# Mutating a minibinder against alkyl hydroperoxide reductase E

The starting design is a 65-residue helical minibinder that lays its first two helices against alkyl hydroperoxide reductase E from Actinomycetota. All structures and binding outcomes described here are computed predictions, not measurements.

Target sequence: MGVGVGQIAPDFTLPANDGSKFTLSEQCTKGPVVLVFFPFAFTGVCRSELAVLSEMKQEFADHNTQVVAISCDSAYSLQVFAEKDSLTIPLLSDFWPHGHVATQYDVFLEDKGFATRGTYVIDSDCIVRWSVINGPGFERDAGQYLAAVELLHD

Starting design: MTKEEALEILEEIYKILKEFGVTDEREVHHISRNFSIIIEQYPFTEEELEEIYEKMDELFRRLIQ

Here is the predicted structure of the unmutated complex.
């Protein structure tokens, strides 16, 4: 299930909540990337996880690592979400074609129309080095992402 | 999410869509469907859902040209 460790991470370009564009292959040239798929803006578990990641942003940056989150919400909804919750990591919109990137990462739940909670740690060569996939109701542990990033520098 | 928070979020989304001049019926419809899926994740009563959907329809109809 999902893109496996050791595989090339599927490339993509998505709009972010601030109107900018995010292209994975371009960002990988700057250092590791943590991709955090989540079901929906404004929902309890999503709000909790993204608040934690925003608080940890500097710890990832200290390892030259960018953290971004992805959902199938419109970029407009994601802009409101980031403003209301003071989220400081980029939120990427996989809205159209709906769930296309989530499908490439095998985390799109077709019968539900949203992404499950998949996290991918991707190195600067765009290779998946660590991943976890939880069901939509099960919060992930961001400490595990940081630990995986720390091992990349070993 | 409470009903009051859902109504507030709708108004904020509407304001941003209006500010950016989003008027295409298909685009507005996709955004409203996305919001409907979100509120369906919560145990709103039938009366609360009616109020939320009525407000959504009112606000988003104003955008379509």
């Amino acid at each position: 299930m999902g893109v496996g460790v050791g595989q090339i991470a599927p490339d993509f370009t998505l709009p972010a909540n601030d109107g900018s564009k995010f292209t994975l292959s371009e960002q990988c040239t700057k250092g590791p990337v943590v991709l955090v798929f989540f079901p929906f803006a404004f929902t309890g578990v999503c709000r909790s996880e993204l608040a934690v990641l925003s608080e940890m942003k500097q710890e990832f940056a200290d390892h030259n690592t960018q953290v971004v989150a992805i959902s199938c919400d419109s970029a407009y909804s994601l802009q409101v979400f980031a403003e209301k919750d003071s989220l400081t990591i980029p939120l990427l919109s996989d809205f159209w074609p709906h769930g296309h990137v989530a499908t490439q990462y095998d985390v799109f739940l077709e019968d539900k129309g949203f992404a499950t909670r998949g996290t991918y740690v991707i190195d600067s060569d765009c290779i998946v080095r660590w991943s976890v996939i939880n069901g939509p109701g099960f919060e992930r542990d961001a400490g595990q992402y940081l630990a995986a990033v720390e091992l990349l520098h070993d | 999410m409470t009903k009051e928070e859902a109504l507030e979020i709708l108004e904020e989304i509407y304001k941003i869509l209006k500010e950016f001049g989003v008027t295409d019926e298909r685009e507005v419809h996709h955004i409203s469907r996305n919001f409907s899926i979100i509120i369906e994740q919560y145990p709103f009563t039938e009366e609360e859902l009616e109020e939320i959907y009525e407000k959504m329809d009112e606000l988003f109809r104003r955008l379509i040209q």

On the binder's helix 1, Ile9, Ile13, Ile16 and Leu17 cover a largely nonpolar surface that includes target Phe42, Tyr76 and Val80, while binder Glu8 and Glu12 form salt bridges with target Lys84. On helix 2, His30 and Asn34 meet target Phe95, and binder Ile37, Ile38 and Gln41 gather around target Phe40.

## 1. F20N and Y42F

Binder Phe20, in helix 1, rests against target Tyr76. Binder Tyr42, in a loop, touches target Thr43 and hydrogen-bonds to the backbone of target Phe42. If we introduce F20N and Y42F together, predicted binding becomes far tighter, and this variant becomes the working design.

The new side chains keep the contacts with Tyr76 and Thr43. The backbone hydrogen bond disappears, while binder Asn34 gains hydrogen bonds to target Ser77 and the backbone of Ser74. Helix 2 may sit better, but neither mutation can be credited alone.

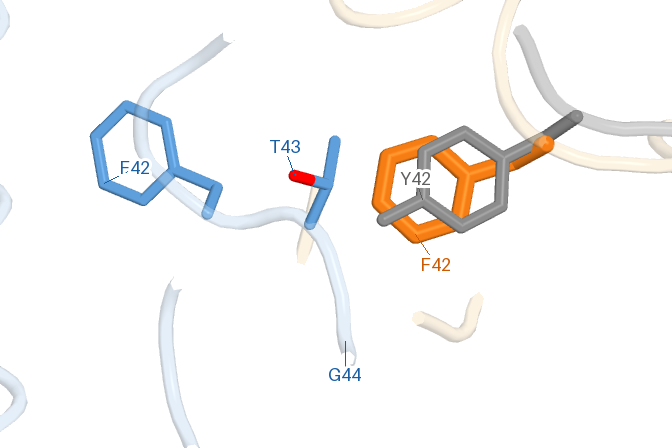
Y42F beside target Phe42, Thr43 and Gly44, with the old side chain gray, the new one orange and target residues blue. In every panel, a dashed line is a polar contact in that particular model; the text follows the consensus of the predictions, so the two can differ.

## 2. F35L

Binder Phe35, in helix 2, has no stable contact with the target. The F35L variant's predicted engagement intensifies, and the mutation is carried forward.

Leu35 only grazes target Ser77. Elsewhere, binder Ile13 reaches target Phe42 and binder Ile31 reaches target Ser74, although some other contacts lapse. The smaller side chain may let its neighbors settle closer.

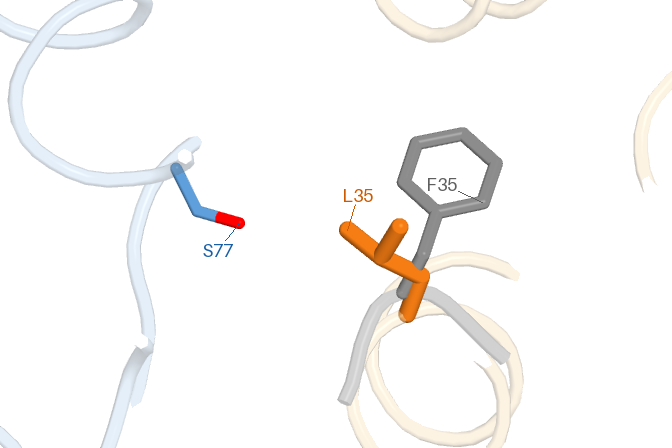
F35L beside target Ser77.

## 3. E12P

Binder Glu12, in helix 1, touches target Val80 and pairs with Lys84. The computed outcome of E12P is a loss of engagement, so Glu12 stays.

Pro12 still meets Val80 but cannot form the salt bridge, and binder Ile13 and Ile31 lose contact with target Ser77 and Ser74, respectively. Proline lacks a backbone amide hydrogen and probably disturbs the helix.

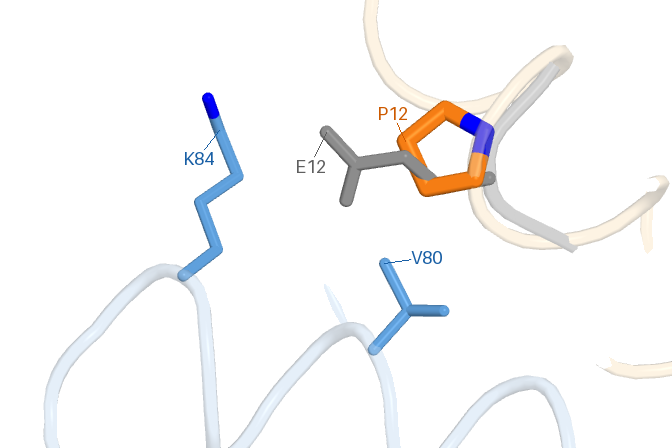
E12P with target Val80 and Lys84.

## 4. I37K

Binder Ile37, in helix 2, lies against target Phe40. In this model, I37K appears to leave the binder better at binding, and it joins the working design.

Lys37 keeps the Phe40 contact and gains no new partner, so the contacts do not explain the improvement. Lysine may suit this site because its hydrocarbon stem can cover a ring while its charge stays in water.

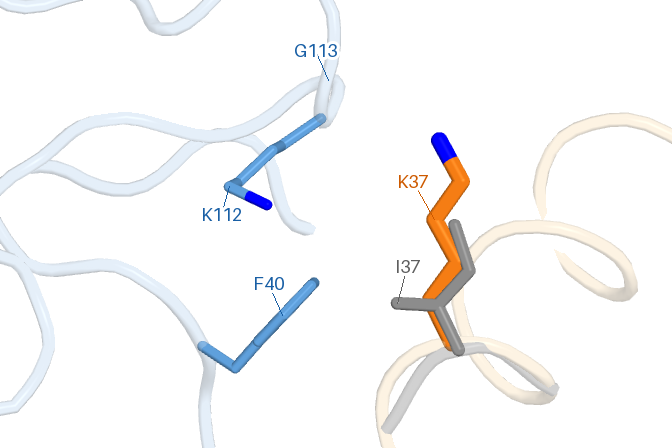
I37K with target Phe40, Lys112 and Gly113.

## 5. E8S

Binder Glu8, in helix 1, forms a salt bridge with target Lys84. If we introduce E8S, predicted binding holds roughly steady, and the working design is unchanged.

Ser8 scarcely reaches Lys84, and binder Glu12 now lies near the like charge of target Glu83. The lost bridge apparently contributes little, as is common for ion pairs exposed to water.

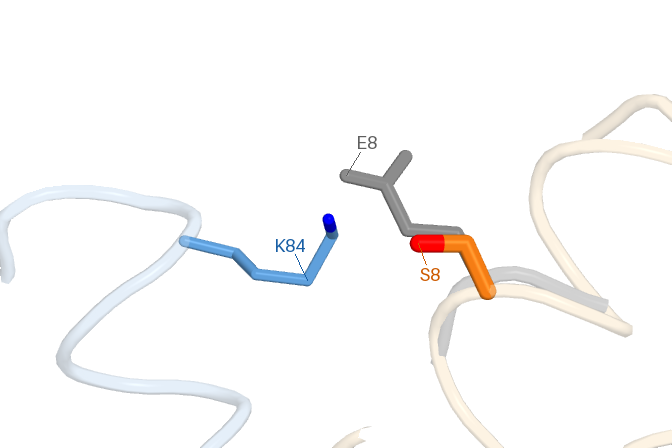
E8S beside target Lys84.

## 6. E8Q

E8Q keeps the length of binder Glu8 but removes the charge that pairs with target Lys84. The variant's modelled engagement remains about level, so Glu8 is retained.

Gln8 makes only glancing contact with Lys84, again suggesting that this salt bridge is dispensable.

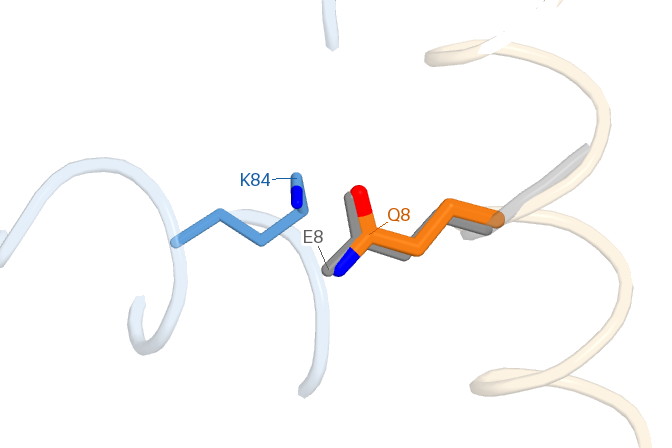
E8Q beside target Lys84.

## 7. I13K

Binder Ile13, in helix 1, sits among target Phe42, Ser77 and Val80. The predicted outcome of I13K is a large loss of engagement, and the mutation is dropped.

No reliable bound arrangement emerges. Lysine probably brings a charge into a mostly nonpolar site, with nothing to compensate for the water it must shed.

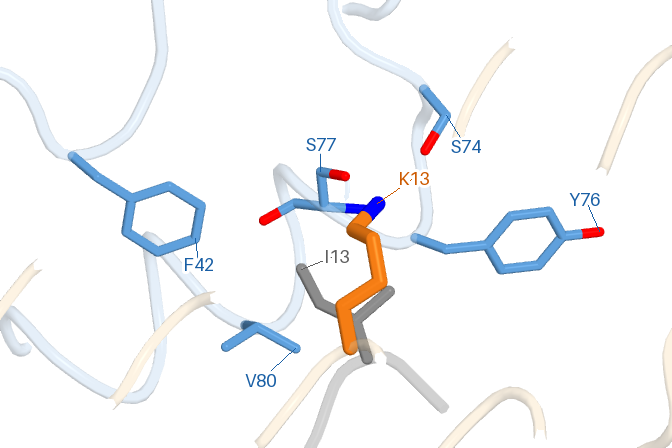
I13K overlaid on the working design's pose, with target Phe42, Ser77 and Val80.

## 8. L17Y

Binder Leu17, in helix 1, contacts target Tyr76. In this model, L17Y appears to leave the binder far worse at binding, so leucine stays.

The variant cannot be placed on the target with confidence. A rigid phenol ring may be too large for the space leucine fills.

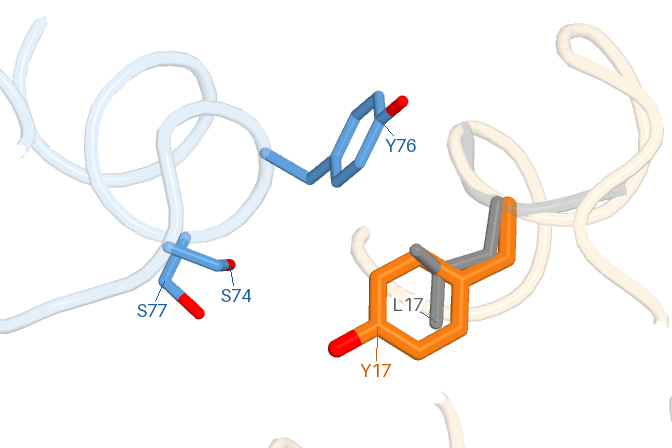
L17Y overlaid on the working design's pose, with target Ser74, Tyr76 and Ser77.

## 9. E12I

In the working design, binder Glu12 rests on target Val80. If we introduce E12I, expected binding is much looser, and Glu12 is kept.

The binder's placement becomes uncertain, leaving no contacts to explain the loss. Isoleucine branches close to the backbone and, like proline, may fit this helical position less well than glutamate.

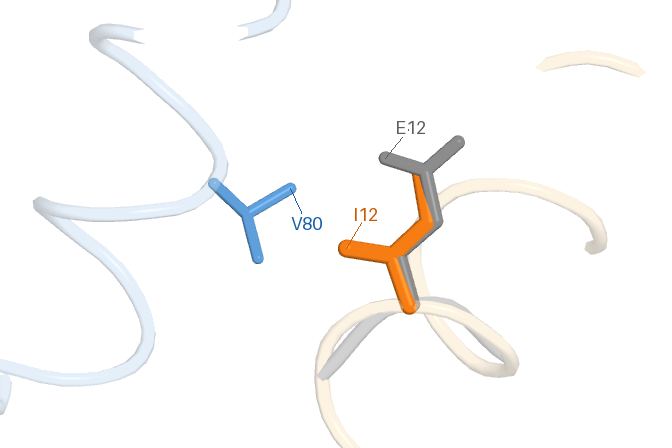
E12I overlaid on the working design's pose, beside target Val80.

## 10. N34V and F42Y

Binder Asn34 now hydrogen-bonds to target Asp73 and touches Phe95, while binder Phe42 meets target Thr43. With N34V and F42Y, predicted engagement fades sharply, and neither is kept.

There is no dependable pose to inspect. Valine cannot supply asparagine's side-chain hydrogen bond, and F42Y reverses part of design 1, so either mutation could contribute.

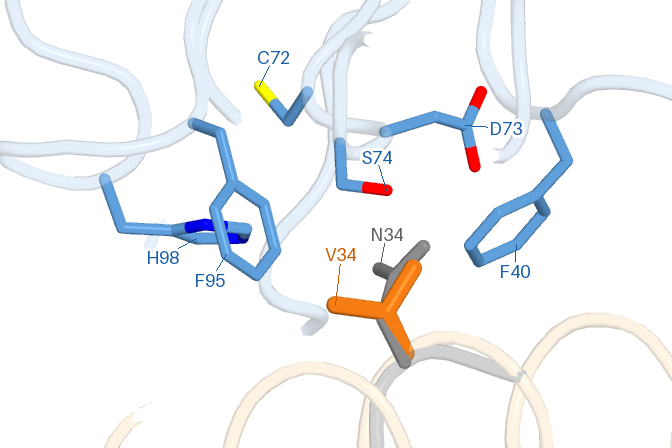
N34V overlaid on the working design's pose, with target Asp73, Ser74 and Phe95.

## 11. H30V

Binder His30, in helix 2, lies against target Phe95 and Trp96. The computed outcome of H30V is a steep loss of engagement, so histidine remains.

Val30 keeps Phe95 but loses Trp96, and binder Ile31 parts from target Ser74. Valine seems too short to span the aromatic surface that histidine's flat ring covers.

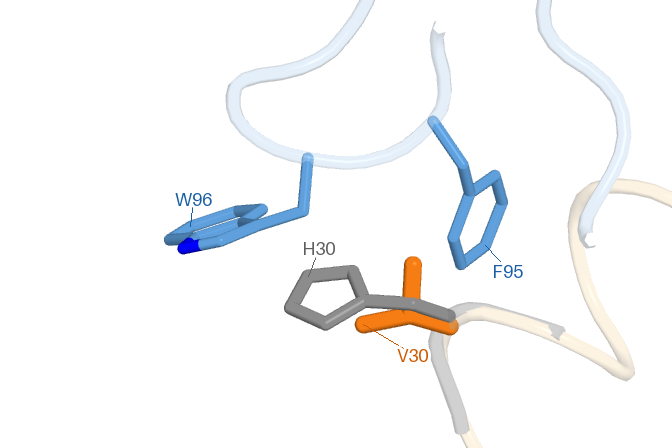
H30V with target Phe95 and Trp96.

## 12. I9Y

Binder Ile9, in helix 1, touches target Phe42 and Lys84. In this model, I9Y appears to make a much poorer binder, and it is set aside.

The prediction settles on no clear binding position. As at binder position 17, tyrosine may crowd a site suited to a smaller aliphatic side chain.

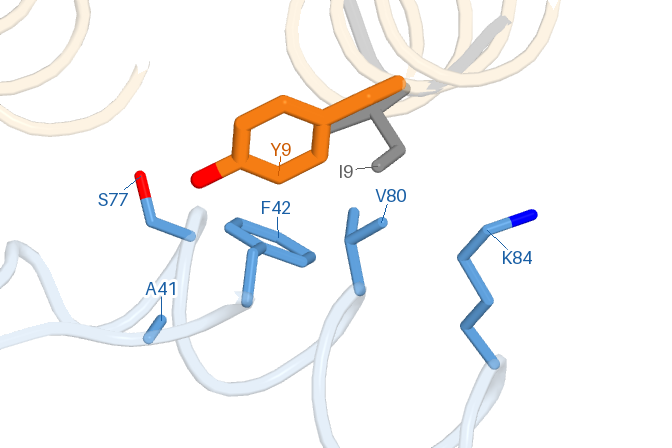
I9Y overlaid on the working design's pose, with target Phe42, Val80 and Lys84.

## 13. I13E and Q41H

Binder Ile13 contacts target Phe42, Ser77 and Val80, and binder Gln41, in helix 2, contacts target Phe40 and Thr43. If we introduce I13E and Q41H, predicted binding is far looser, and both are discarded.

No trustworthy pose results. Together with I13K, this suggests that position 13 tolerates neither charge, although Q41H may share the responsibility.

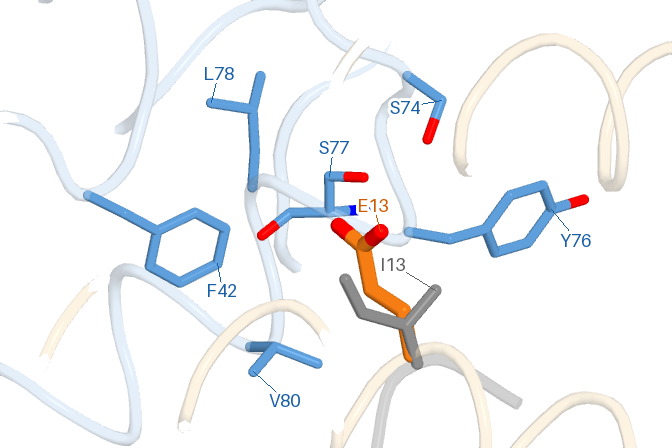
I13E overlaid on the working design's pose, with target Phe42, Ser77 and Val80.

## 14. E8Y

E8Y puts an aromatic ring where binder Glu8 pairs with target Lys84. The variant's modelled engagement falls steeply, and the working design stands.

Its bound position is unresolved. Since serine and glutamine give up the salt bridge at little cost, tyrosine's bulk is the likelier cause.

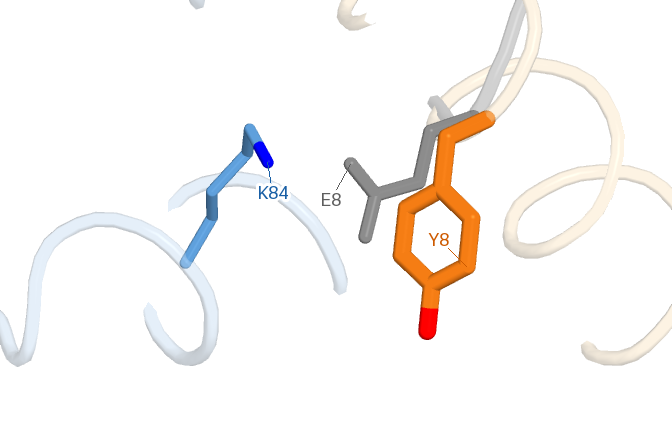
E8Y overlaid on the working design's pose, beside target Lys84.

## 15. I16A and K18E

In helix 1, binder Ile16 touches target Tyr76 and Gln79, whereas binder Lys18 has no lasting target contact. The predicted outcome of I16A with K18E is a large loss of engagement, and neither is adopted.

Neither new residue holds a target contact. The binder shifts, its Ile9 leaving target Lys84 and its His30 leaving target Trp96. Lost packing at position 16 is a plausible cause, but the charge reversal is not tested separately.

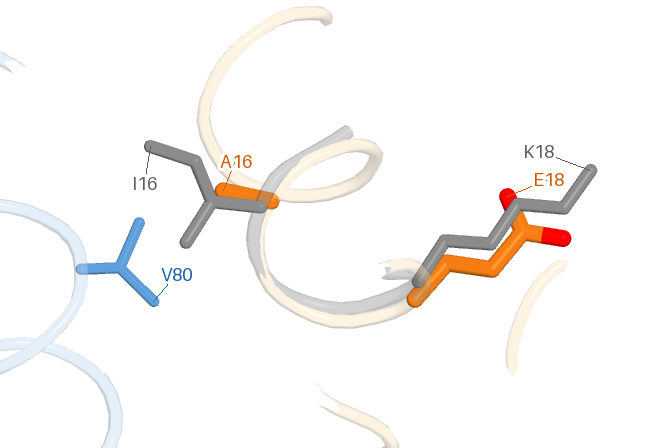
I16A and K18E with target Val80, the earlier binder overlaid on the new pose.

## 16. F42I

The binder's loop residue Phe42 leans on target Thr43. In this model, F42I appears to weaken binding greatly, so phenylalanine is retained.

The variant has no well-defined placement. Both side chains are nonpolar, which suggests that the ring's shape or reach matters here.

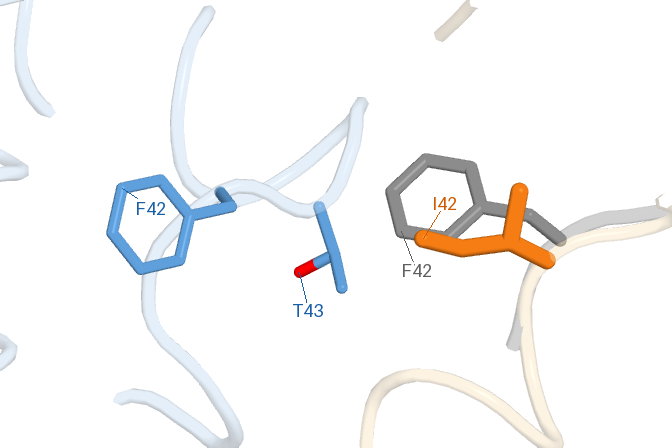
Binder F42I overlaid on the working design's pose, with target Phe42 and Thr43.

## 17. I16S and I31E

Binder Ile16 covers target Tyr76 and Gln79, and binder Ile31, in helix 2, meets target Ser74 and Phe95. If we introduce I16S and I31E, computed binding is far weaker, and both isoleucines stay.

Ser16 hydrogen-bonds to target Gln79, Glu31 hydrogen-bonds to target Ser74 and Ser77, and binder Met1 reaches target Phe42. These gains probably fail to repay the lost nonpolar packing and the cost of stripping water from polar groups.

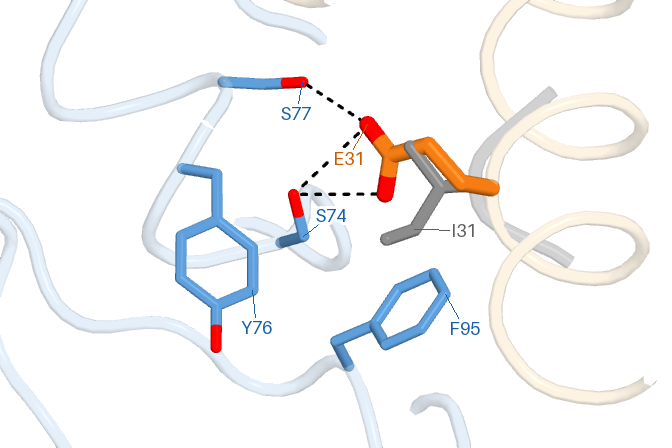
I31E with target Ser74, Tyr76, Ser77 and Phe95.

## 18. L17V and I31F

Binder Leu17 touches target Tyr76, and binder Ile31 touches target Ser74 and Phe95. With L17V and I31F, predicted engagement fades greatly, and neither is carried forward.

Those contacts persist, Phe31 adds target Tyr76, and binder Phe42 reaches target Phe42, so the contacts do not explain the loss. Shrinking one side chain while enlarging the other may spoil the fit around Tyr76.

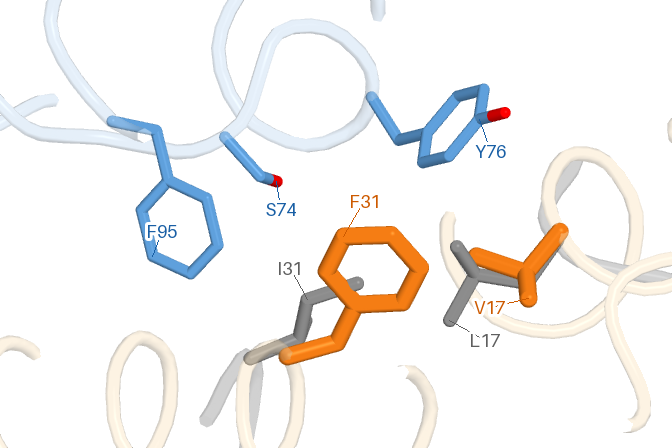
L17V and I31F with target Ser74, Tyr76 and Phe95.

## What this target wants from a binder

The best design overall is design 4, which carries F20N, F35L, I37K and Y42F. It has a confidently modelled interface and is predicted to bind far better than the start.

Final design: MTKEEALEILEEIYKILKENGVTDEREVHHISRNLSKIIEQFPFTEEELEEIYEKMDELFRRLIQ

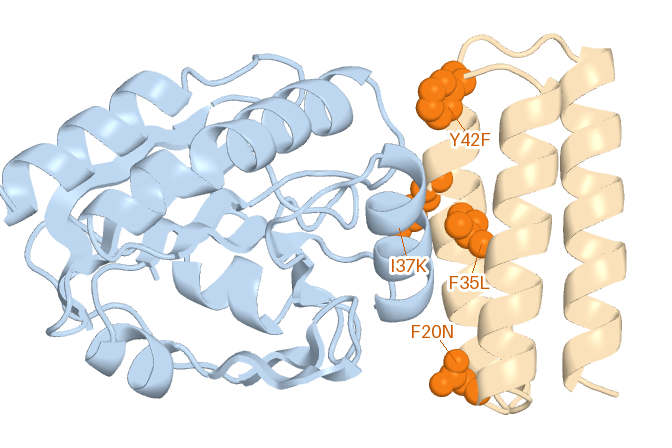
The final complex, with the target pale blue, the binder pale orange and side chains that differ from the start as orange spheres.

On helix 1, the predictions favor medium-sized aliphatic side chains at binder positions 9, 13, 16 and 17, facing target Phe42, Tyr76 and Val80. On helix 2, they favor His30 across target Phe95 and Trp96, leucine over phenylalanine at 35, and lysine over isoleucine at 37. In the following loop, they favor phenylalanine against target Thr43. Support for binder Ile16, Asn20, Ile31, Gln41 and the hydrogen-bonding Asn34 comes only from paired mutations.

Binder position 8 accepts glutamate, serine or glutamine, while position 12 does better with glutamate than with proline or isoleucine. The predictions disfavor charge at 13, tyrosine at 8, 9 or 17, and trading nonpolar packing at 16 and 31 together for hydrogen bonds.